# Substitutions in a minibinder against a DUF2384 domain-containing protein

The target was a DUF2384 domain-containing protein from Bacteroidota.

Target sequence: MSTITKPQIQQLQTICSGKFRNREERLEAISEMMGVEVNSITELNRLQADELIYFFNTGKTLDHSSWALFDKYNTQHKTVLSLCHQLGWVQEANPHFVDLQRLGGWLKSDRSPVKLPLKEMNRTELSKIIFALQNILKSNYK

Starting binder sequence: MSEERRELIEELKEKLSPEEFEEIMRVLKELEEYMSEEEMIQLIIQILWLFEWIFYAGISISYVIEALRAILRARKRQ

Here is the predicted structure of the unmutated complex.
């Protein structure tokens, strides 16, 4: 579990103070860039902070979908896709297709029990992901 | 076109009538200009898994084609 470092926090605060008018604008932009809702820069982990700093320094967009690539023959991947549909993690253009940027961003966040691309996870690790997604789904029921 | 995509397309062809397959392939071919190879592979995987669920739920091929055209319109807009 690699937490954000003080130098990363300072660097991001410096960059953001020059780019955004207020906290709300800053966090909305960061959430869009990271594929997940971010309510404070300190919620980012070291990986997310490194990627965000890289974006600010280079202007190159972040590709979270590379972590959410499915193997056609992996039944646990199929279960993950089904859970994403139930969670509403779907594309704005067409809700029949899962938003891989959102899934990938979530996998990189501290809310994921395993911070690896799906294709790099073994059976036990994928079981942890499935359990975590099922728990999110249960908490979303009203 | 990668070997993985070719295999997925063959599976798709097996699930569809010749007319349905041709119609889907026409839209997928247009999408190639706006998607990477990896994006195309993932889209086809999702289509194949939707057909497994659609068979049980009774959703038609025209529904999938409309979904693909919506994605195409979104990609052209940017």
């Amino acid at each position: 579990m690699s937490t954000i470092t003080k130098p990363q926090i300072q660097q991001l605060q410096t960059i953001c103070s020059g780019k955004f008018r207020n906290r709300e604008e800053r966090l909305e932009a960061i959430s869009e860039m990271m594929g997940v809702e971010v309510n404070s820069i300190t919620e980012l982990n070291r990986l997310q902070a490194d990627e965000l700093i890289y974006f600010f320094n280079t202007g190159k967009t972040l590709d979270h979908s590379s972590w959410a690539l499915f193997d056609k023959y992996n039944t646990q991947h199929k279960t993950v896709l089904s859970l994403c549909h139930q969670l509403g993690w779907v594309q704005e253009a067409n809700p029949h297709f899962v938003d891989l940027q959102r899934l990938g961003g979530w996998l990189k966040s501290d809310r994921s029990p395993v911070k690896l691309p799906l294709k790099e996870m073994n059976r036990t690790e994928l079981s942890k992901i499935i359990f975590a997604l099922q728990n999110i789904l249960k908490s979303n029921y009203k | 076109m990668s070997e993985e995509r070719r295999e997925l397309i063959e599976e798709l062809k097996e699930k569809l009538s010749p007319e349905e397959f041709e119609e889907i392939m026409r839209v997928l071919k247009e999408l190639e200009e706006y998607m990477s190879e990896e994006e195309m592979i993932q889209l086809i995987i999702q289509i194949l898994w939707l057909f497994e669920w659609i068979f049980y739920a009774g959703i038609s091929i025209s529904y999938v084609i409309e979904a693909l055209r919506a994605i195409l319109r979104a990609r052209k807009r940017q």

All structures and effects on binding described here were computed, and none has been checked by experiment.

1. The A67S substitution, in helix 4 of the binder, left predicted affinity essentially unchanged. Ala67 had rested against target His96 and Phe97, whereas serine retained only Phe97, and binder Trp53 lost its contact with target His85. A small polar side chain appeared tolerable here but offered no advantage, so the starting design remained the current lead.

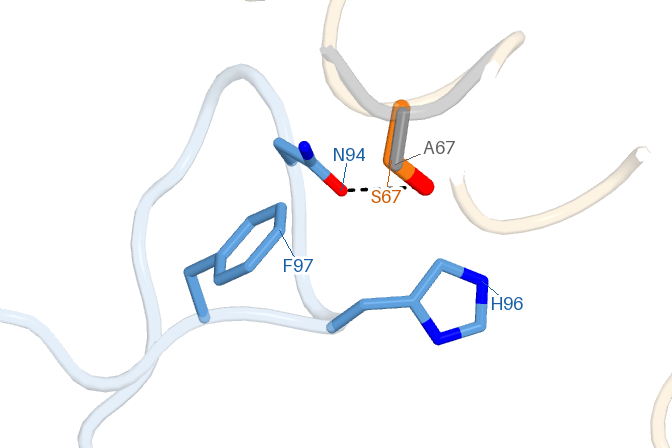
A67S near target Asn94, His96 and Phe97, with the old side chain in gray, the new one in orange and target residues in blue. These views use one predicted model apiece and draw its polar contacts as dashes; the discussion ignores those that don't recur across predictions.

2. I71T, also in helix 4, was predicted to be harmless, though no improvement. Ile71 had made nonpolar contact with target Asn94 and Phe97, and the smaller threonine replaced this with a hydrogen bond to Asn94. The polar gain may have roughly offset the lost packing. The variant was not adopted.

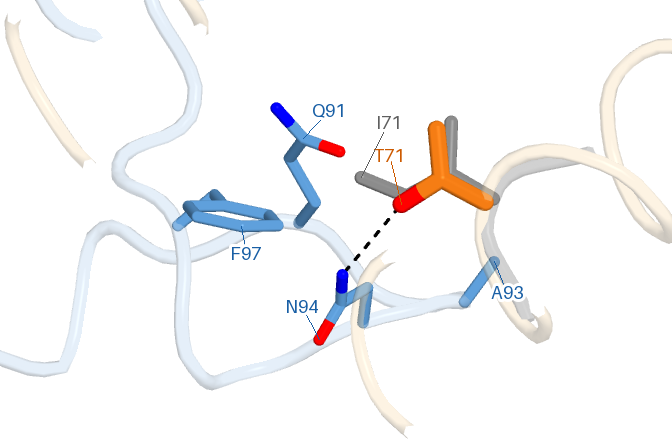
I71T beside target Gln91, Ala93, Asn94 and Phe97.

3. F55P, in helix 3, was favored by the calculation and became the current lead. Neither phenylalanine nor proline made a persistent contact with the target, so the contacts did not explain the gain. Proline restricts the backbone and might have altered the local shape of the helix.

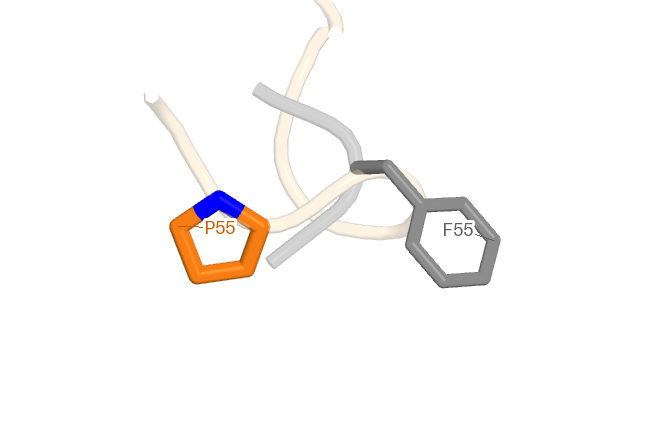
F55P, with no target residue close enough to be drawn.

4. With A70K+I71T in helix 4, the modelled interface improved. Ala70 had grazed target Ala93 and Asn94, while lysine only brushed Ala93. Thr71 again exchanged packing for a hydrogen bond to target Asn94, and binder Trp53 gained contact with target Leu81. Lysine was never tried alone, and threonine alone was tried only before F55P, so neither could be given the credit. Both were carried forward.

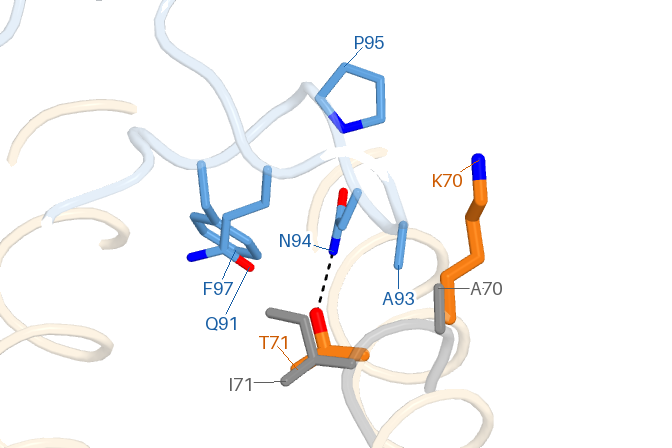
A70K+I71T with target Gln91, Ala93, Asn94, Pro95 and Phe97.

5. K29R made no appreciable difference to predicted affinity. This helix 2 position had no lasting contact with the target as either lysine or arginine, and the exchange preserved the positive charge. The current lead kept Lys29.

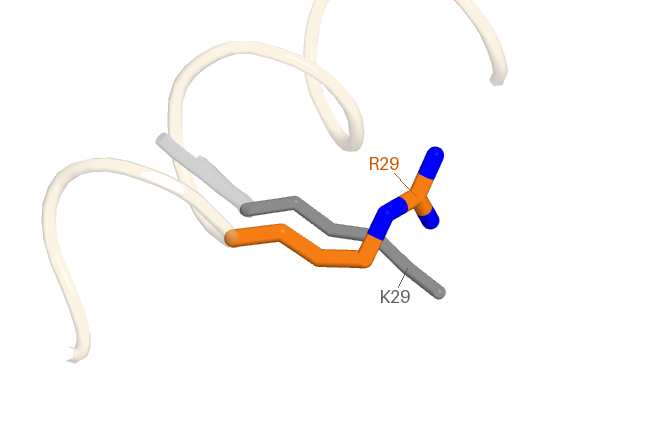
K29R, with no target residue near enough to appear.

6. I45A, in helix 3, was predicted to be severely harmful and was discarded. Ile45 had lain against target Phe70 and Lys72, where a branched hydrocarbon can cover both an aromatic ring and the nonpolar stem of a lysine. The alanine variant could not be placed reliably on the target, so its contacts were unknown. A methyl group was probably too small to fill this space.

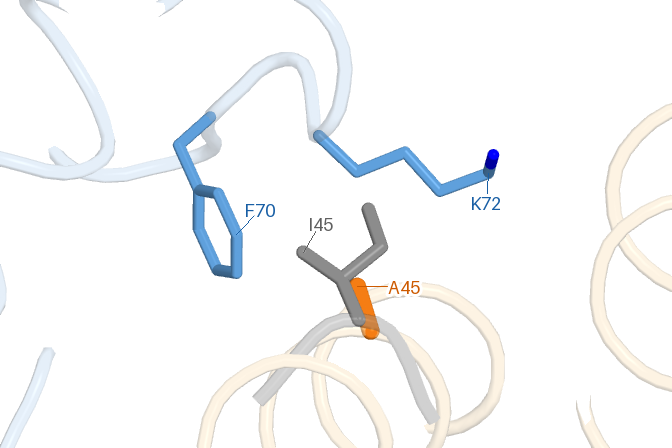
I45A next to target Phe70 and Lys72.

7. Predicted affinity fell sharply with E38G+L43P, and neither helix 3 substitution was kept. Glycine gave up the contact of Glu38 with target Leu69. Leu43 had been seated against target Phe97, which proline scarcely reached, and binder Leu50 lost the same ring. Both glycine and proline tend to destabilize helices, so distortion may have compounded the lost packing, but their separate effects were unresolved.

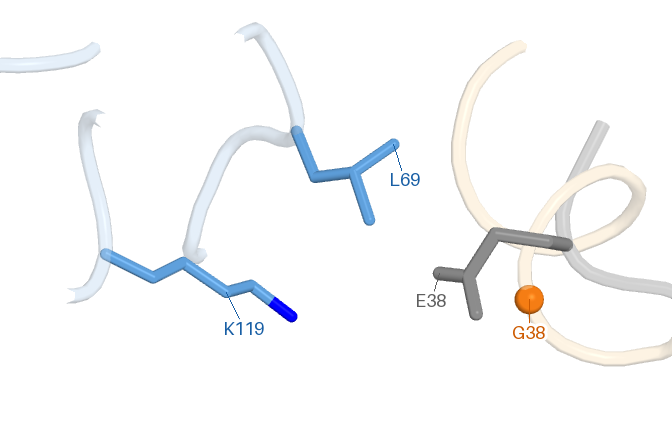
E38G with target Leu69 and Lys119.

8. Y63T, in helix 4, was superior by the score and joined the current lead. Tyr63 had made only glancing contact with target His96, whereas threonine settled against it. The compact, branched side chain probably fitted beside this loop histidine more easily than the long aromatic one, suggesting that greater bulk need not give closer packing.

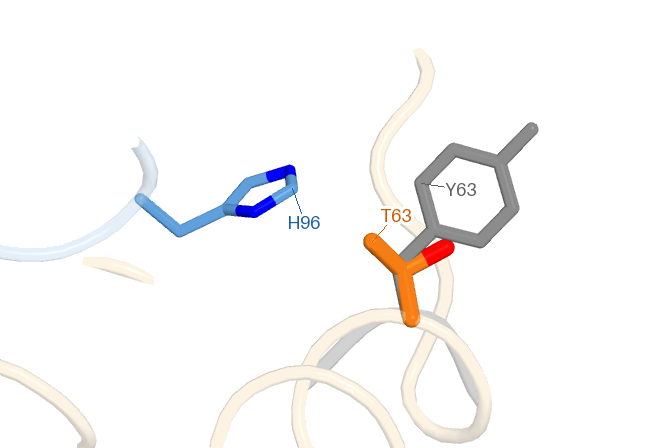
Y63T beside target His96.

9. The modelled interface deteriorated markedly with A67L, which was rejected. In the current lead, Ala67 lay against target His96 and Phe97 and formed a backbone hydrogen bond to target Asn94. Leucine contacted Asn94 and His96 but lost both that bond and Phe97, and binder Thr63 parted from His96. A new hydrogen bond from binder Glu11 to target Tyr73 and contact between binder Ile59 and target His96 did not compensate. The larger side chain may have wedged helix 4 away from its close fit with the loop.

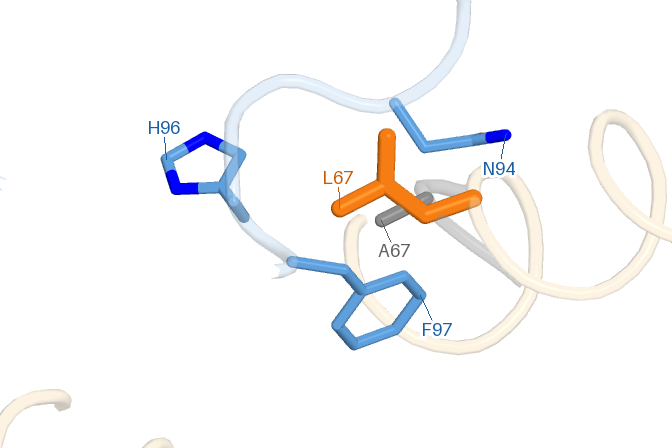
A67L among target Asn94, His96 and Phe97.

10. W49Q, in helix 3, was disfavored by the calculation. Trp49 had spanned target Phe70, Asp71 and Lys72 in a loop and His77, Lys78 and Leu81 in a helix. Glutamine kept only Lys78 and Leu81, adding a hydrogen bond to the Lys78 backbone, while binder Gln46 gained packing against target Val98. These additions apparently could not replace the broad surface of the indole ring, and tryptophan was retained.

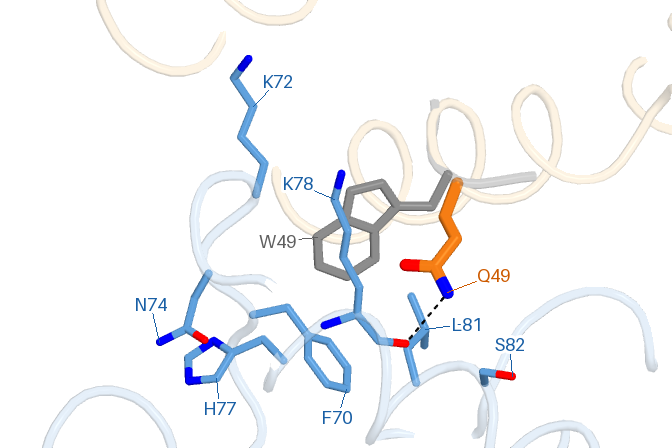
W49Q with target Phe70, Lys72, Asn74, His77, Lys78, Leu81 and Ser82.

11. The L50I+K70F variant was inferior by the score and was set aside. At position 50 in helix 3, isoleucine contacted target Phe97 as leucine had. In helix 4, Lys70 had skimmed target Ala93 and Asn94, and phenylalanine skimmed only Ala93. These small differences did not explain the decline. Isoleucine's lower helix preference or a largely unburied aromatic ring could have contributed.

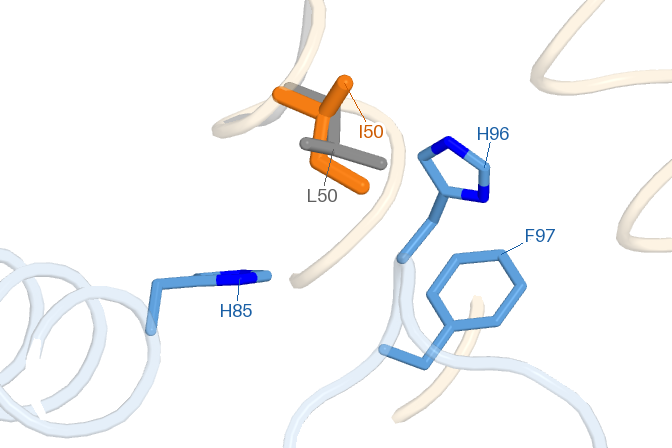
L50I near target His85, His96 and Phe97.

12. Predicted affinity fell with A67Q, and alanine stayed in the current lead. Like leucine, glutamine lay against target Asn94 and His96 while losing the Phe97 contact and the backbone hydrogen bond to Asn94. Binder Ile59 again reached target His96. Since serine had been tolerated in the starting design, size seemed to matter more than polarity at position 67.

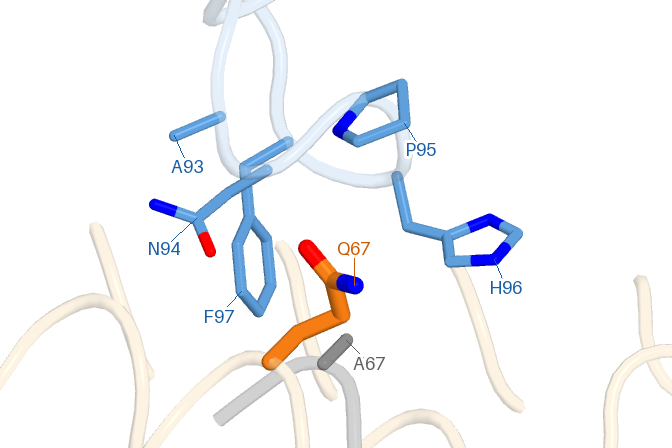
A67Q alongside target Ala93, Asn94, Pro95, His96 and Phe97.

13. L50F+E52K, in helix 3, was strongly disfavored by the calculation and was dropped. Phenylalanine preserved the contact of Leu50 with target Phe97 and extended to target His96. Glu52 had formed a salt bridge with target Lys78, and lysine instead brought two positive charges close together. Repulsion was a plausible cause, although crowding by the new ring could not be excluded because the substitutions came together.

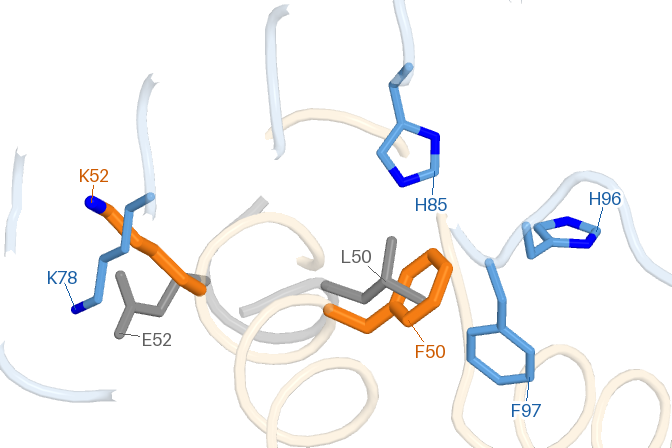
L50F+E52K with target Lys78, His85, His96 and Phe97.

14. L8D+L68Q was predicted to be harmful, leaving the current lead unchanged. In helix 1, aspartate maintained the contact of Leu8 with target Lys72 and added a salt bridge to it. In helix 4, Leu68 had rested on target Phe97, whereas glutamine made only marginal contact with that ring and target Asn94. Replacing either leucine with a polar residue might have cost more in packing, at the interface or within the binder, than the salt bridge returned.

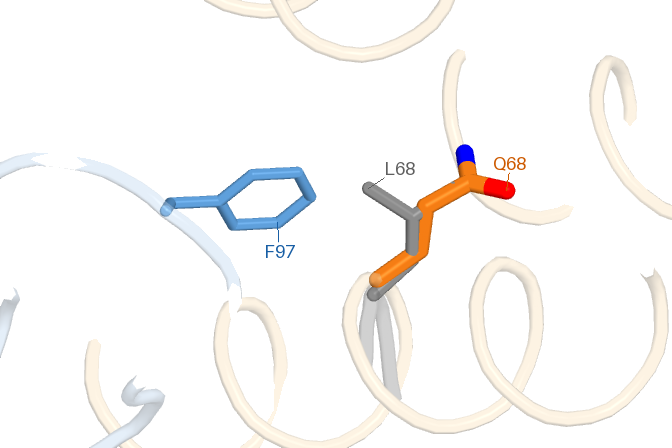
L68Q next to target Phe97.

15. Q42E, in helix 3, caused a large fall in predicted affinity and was not retained. Gln42 had nestled against target Leu69, Phe70 and Leu100 and hydrogen bonded to the Phe70 backbone. Glutamate showed the same contacts, so these alone did not account for the result. Although similar in shape, it would place a charge among nonpolar side chains, probably at a high cost in lost hydration.

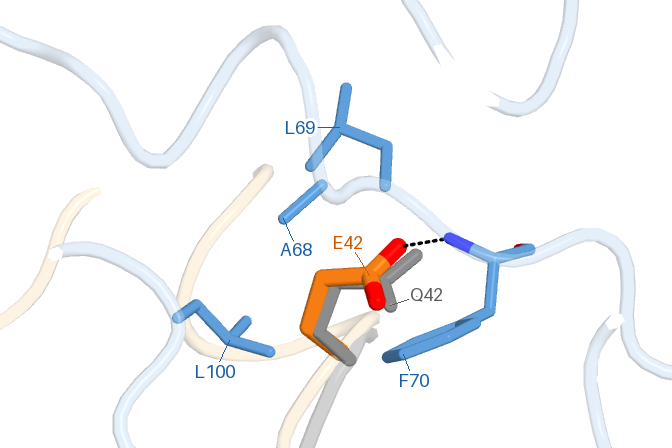
Q42E among target Ala68, Leu69, Phe70 and Leu100.

16. The calculation was indifferent to A74V in helix 4. Alanine and valine each made only faint contact with target Ala93, so the added bulk apparently found little to engage at this edge of the interface. The current lead kept Ala74.

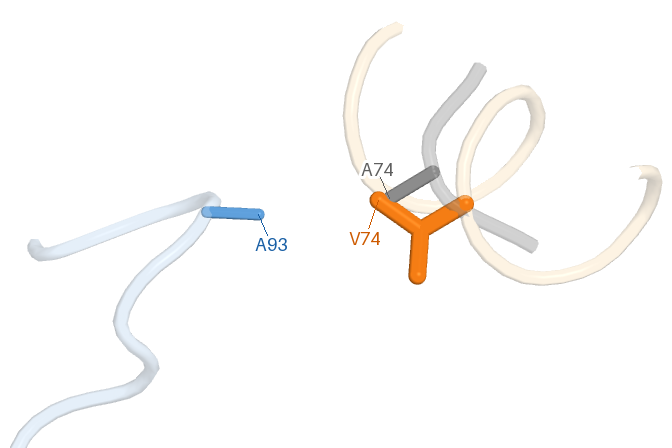
A74V beside target Ala93.

17. Q42R was far inferior by the score and was rejected. No dependable bound arrangement emerged to compare with the fit of Gln42 against target Leu69, Phe70 and Leu100. Arginine is both longer than glutamine and positively charged. Together with Q42E, this suggested that the site suited a neutral amide better than a charge of either sign.

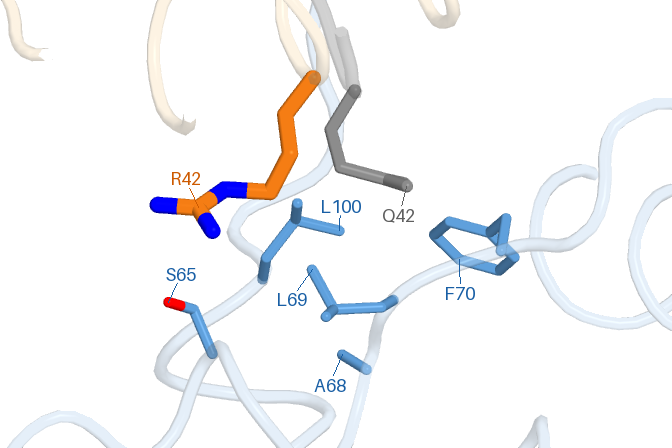
Q42R with target Ser65, Ala68, Leu69, Phe70 and Leu100.

The best design overall was variant 8, which carried F55P+Y63T+A70K+I71T. It was far superior to the starting design by the score, and its interface was predicted with confidence.

Final binder sequence: MSEERRELIEELKEKLSPEEFEEIMRVLKELEEYMSEEEMIQLIIQILWLFEWIPYAGISISTVIEALRKTLRARKRQ

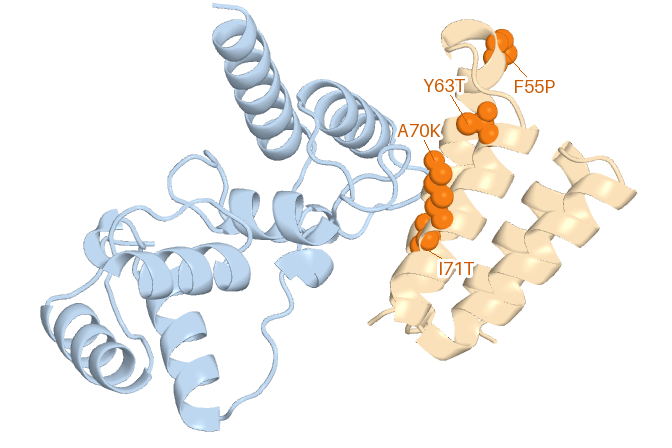
The final complex, with the target in pale blue, the binder in pale orange and side chains that differ from the start as orange spheres.

Taken together, the predictions favored a binder anchored by helix 3. They preferred a neutral amide at position 42, bonded to the backbone of target Phe70, a substantial hydrophobic side chain at 45 against target Phe70 and Lys72, and a broad aromatic ring at 49 reaching from that loop to the neighboring target helix. Paired substitutions gave less direct support for an acidic residue at 52 opposite target Lys78 and for leucines at 43, 50 and 68 around target Phe97. Binder Glu11, Gln46, Ile47 and Trp53 also contacted the target but were never varied.

Along helix 4, the predictions favored compact side chains facing the target loop from Asn94 to Phe97, namely threonine at 63 and a residue as small as alanine at 67. Binder Lys70 and Thr71 were favored as a pair, with threonine hydrogen bonding to target Asn94, and binder Pro55 was favored without any persistent target contact. The modelled results argued against charge at 42, smaller side chains at 45 or 49 and bulk at 67. More tentatively, they argued against a positive charge at 52, polar replacements for the leucines at 8 and 68, and helix-breaking residues at 38 and 43.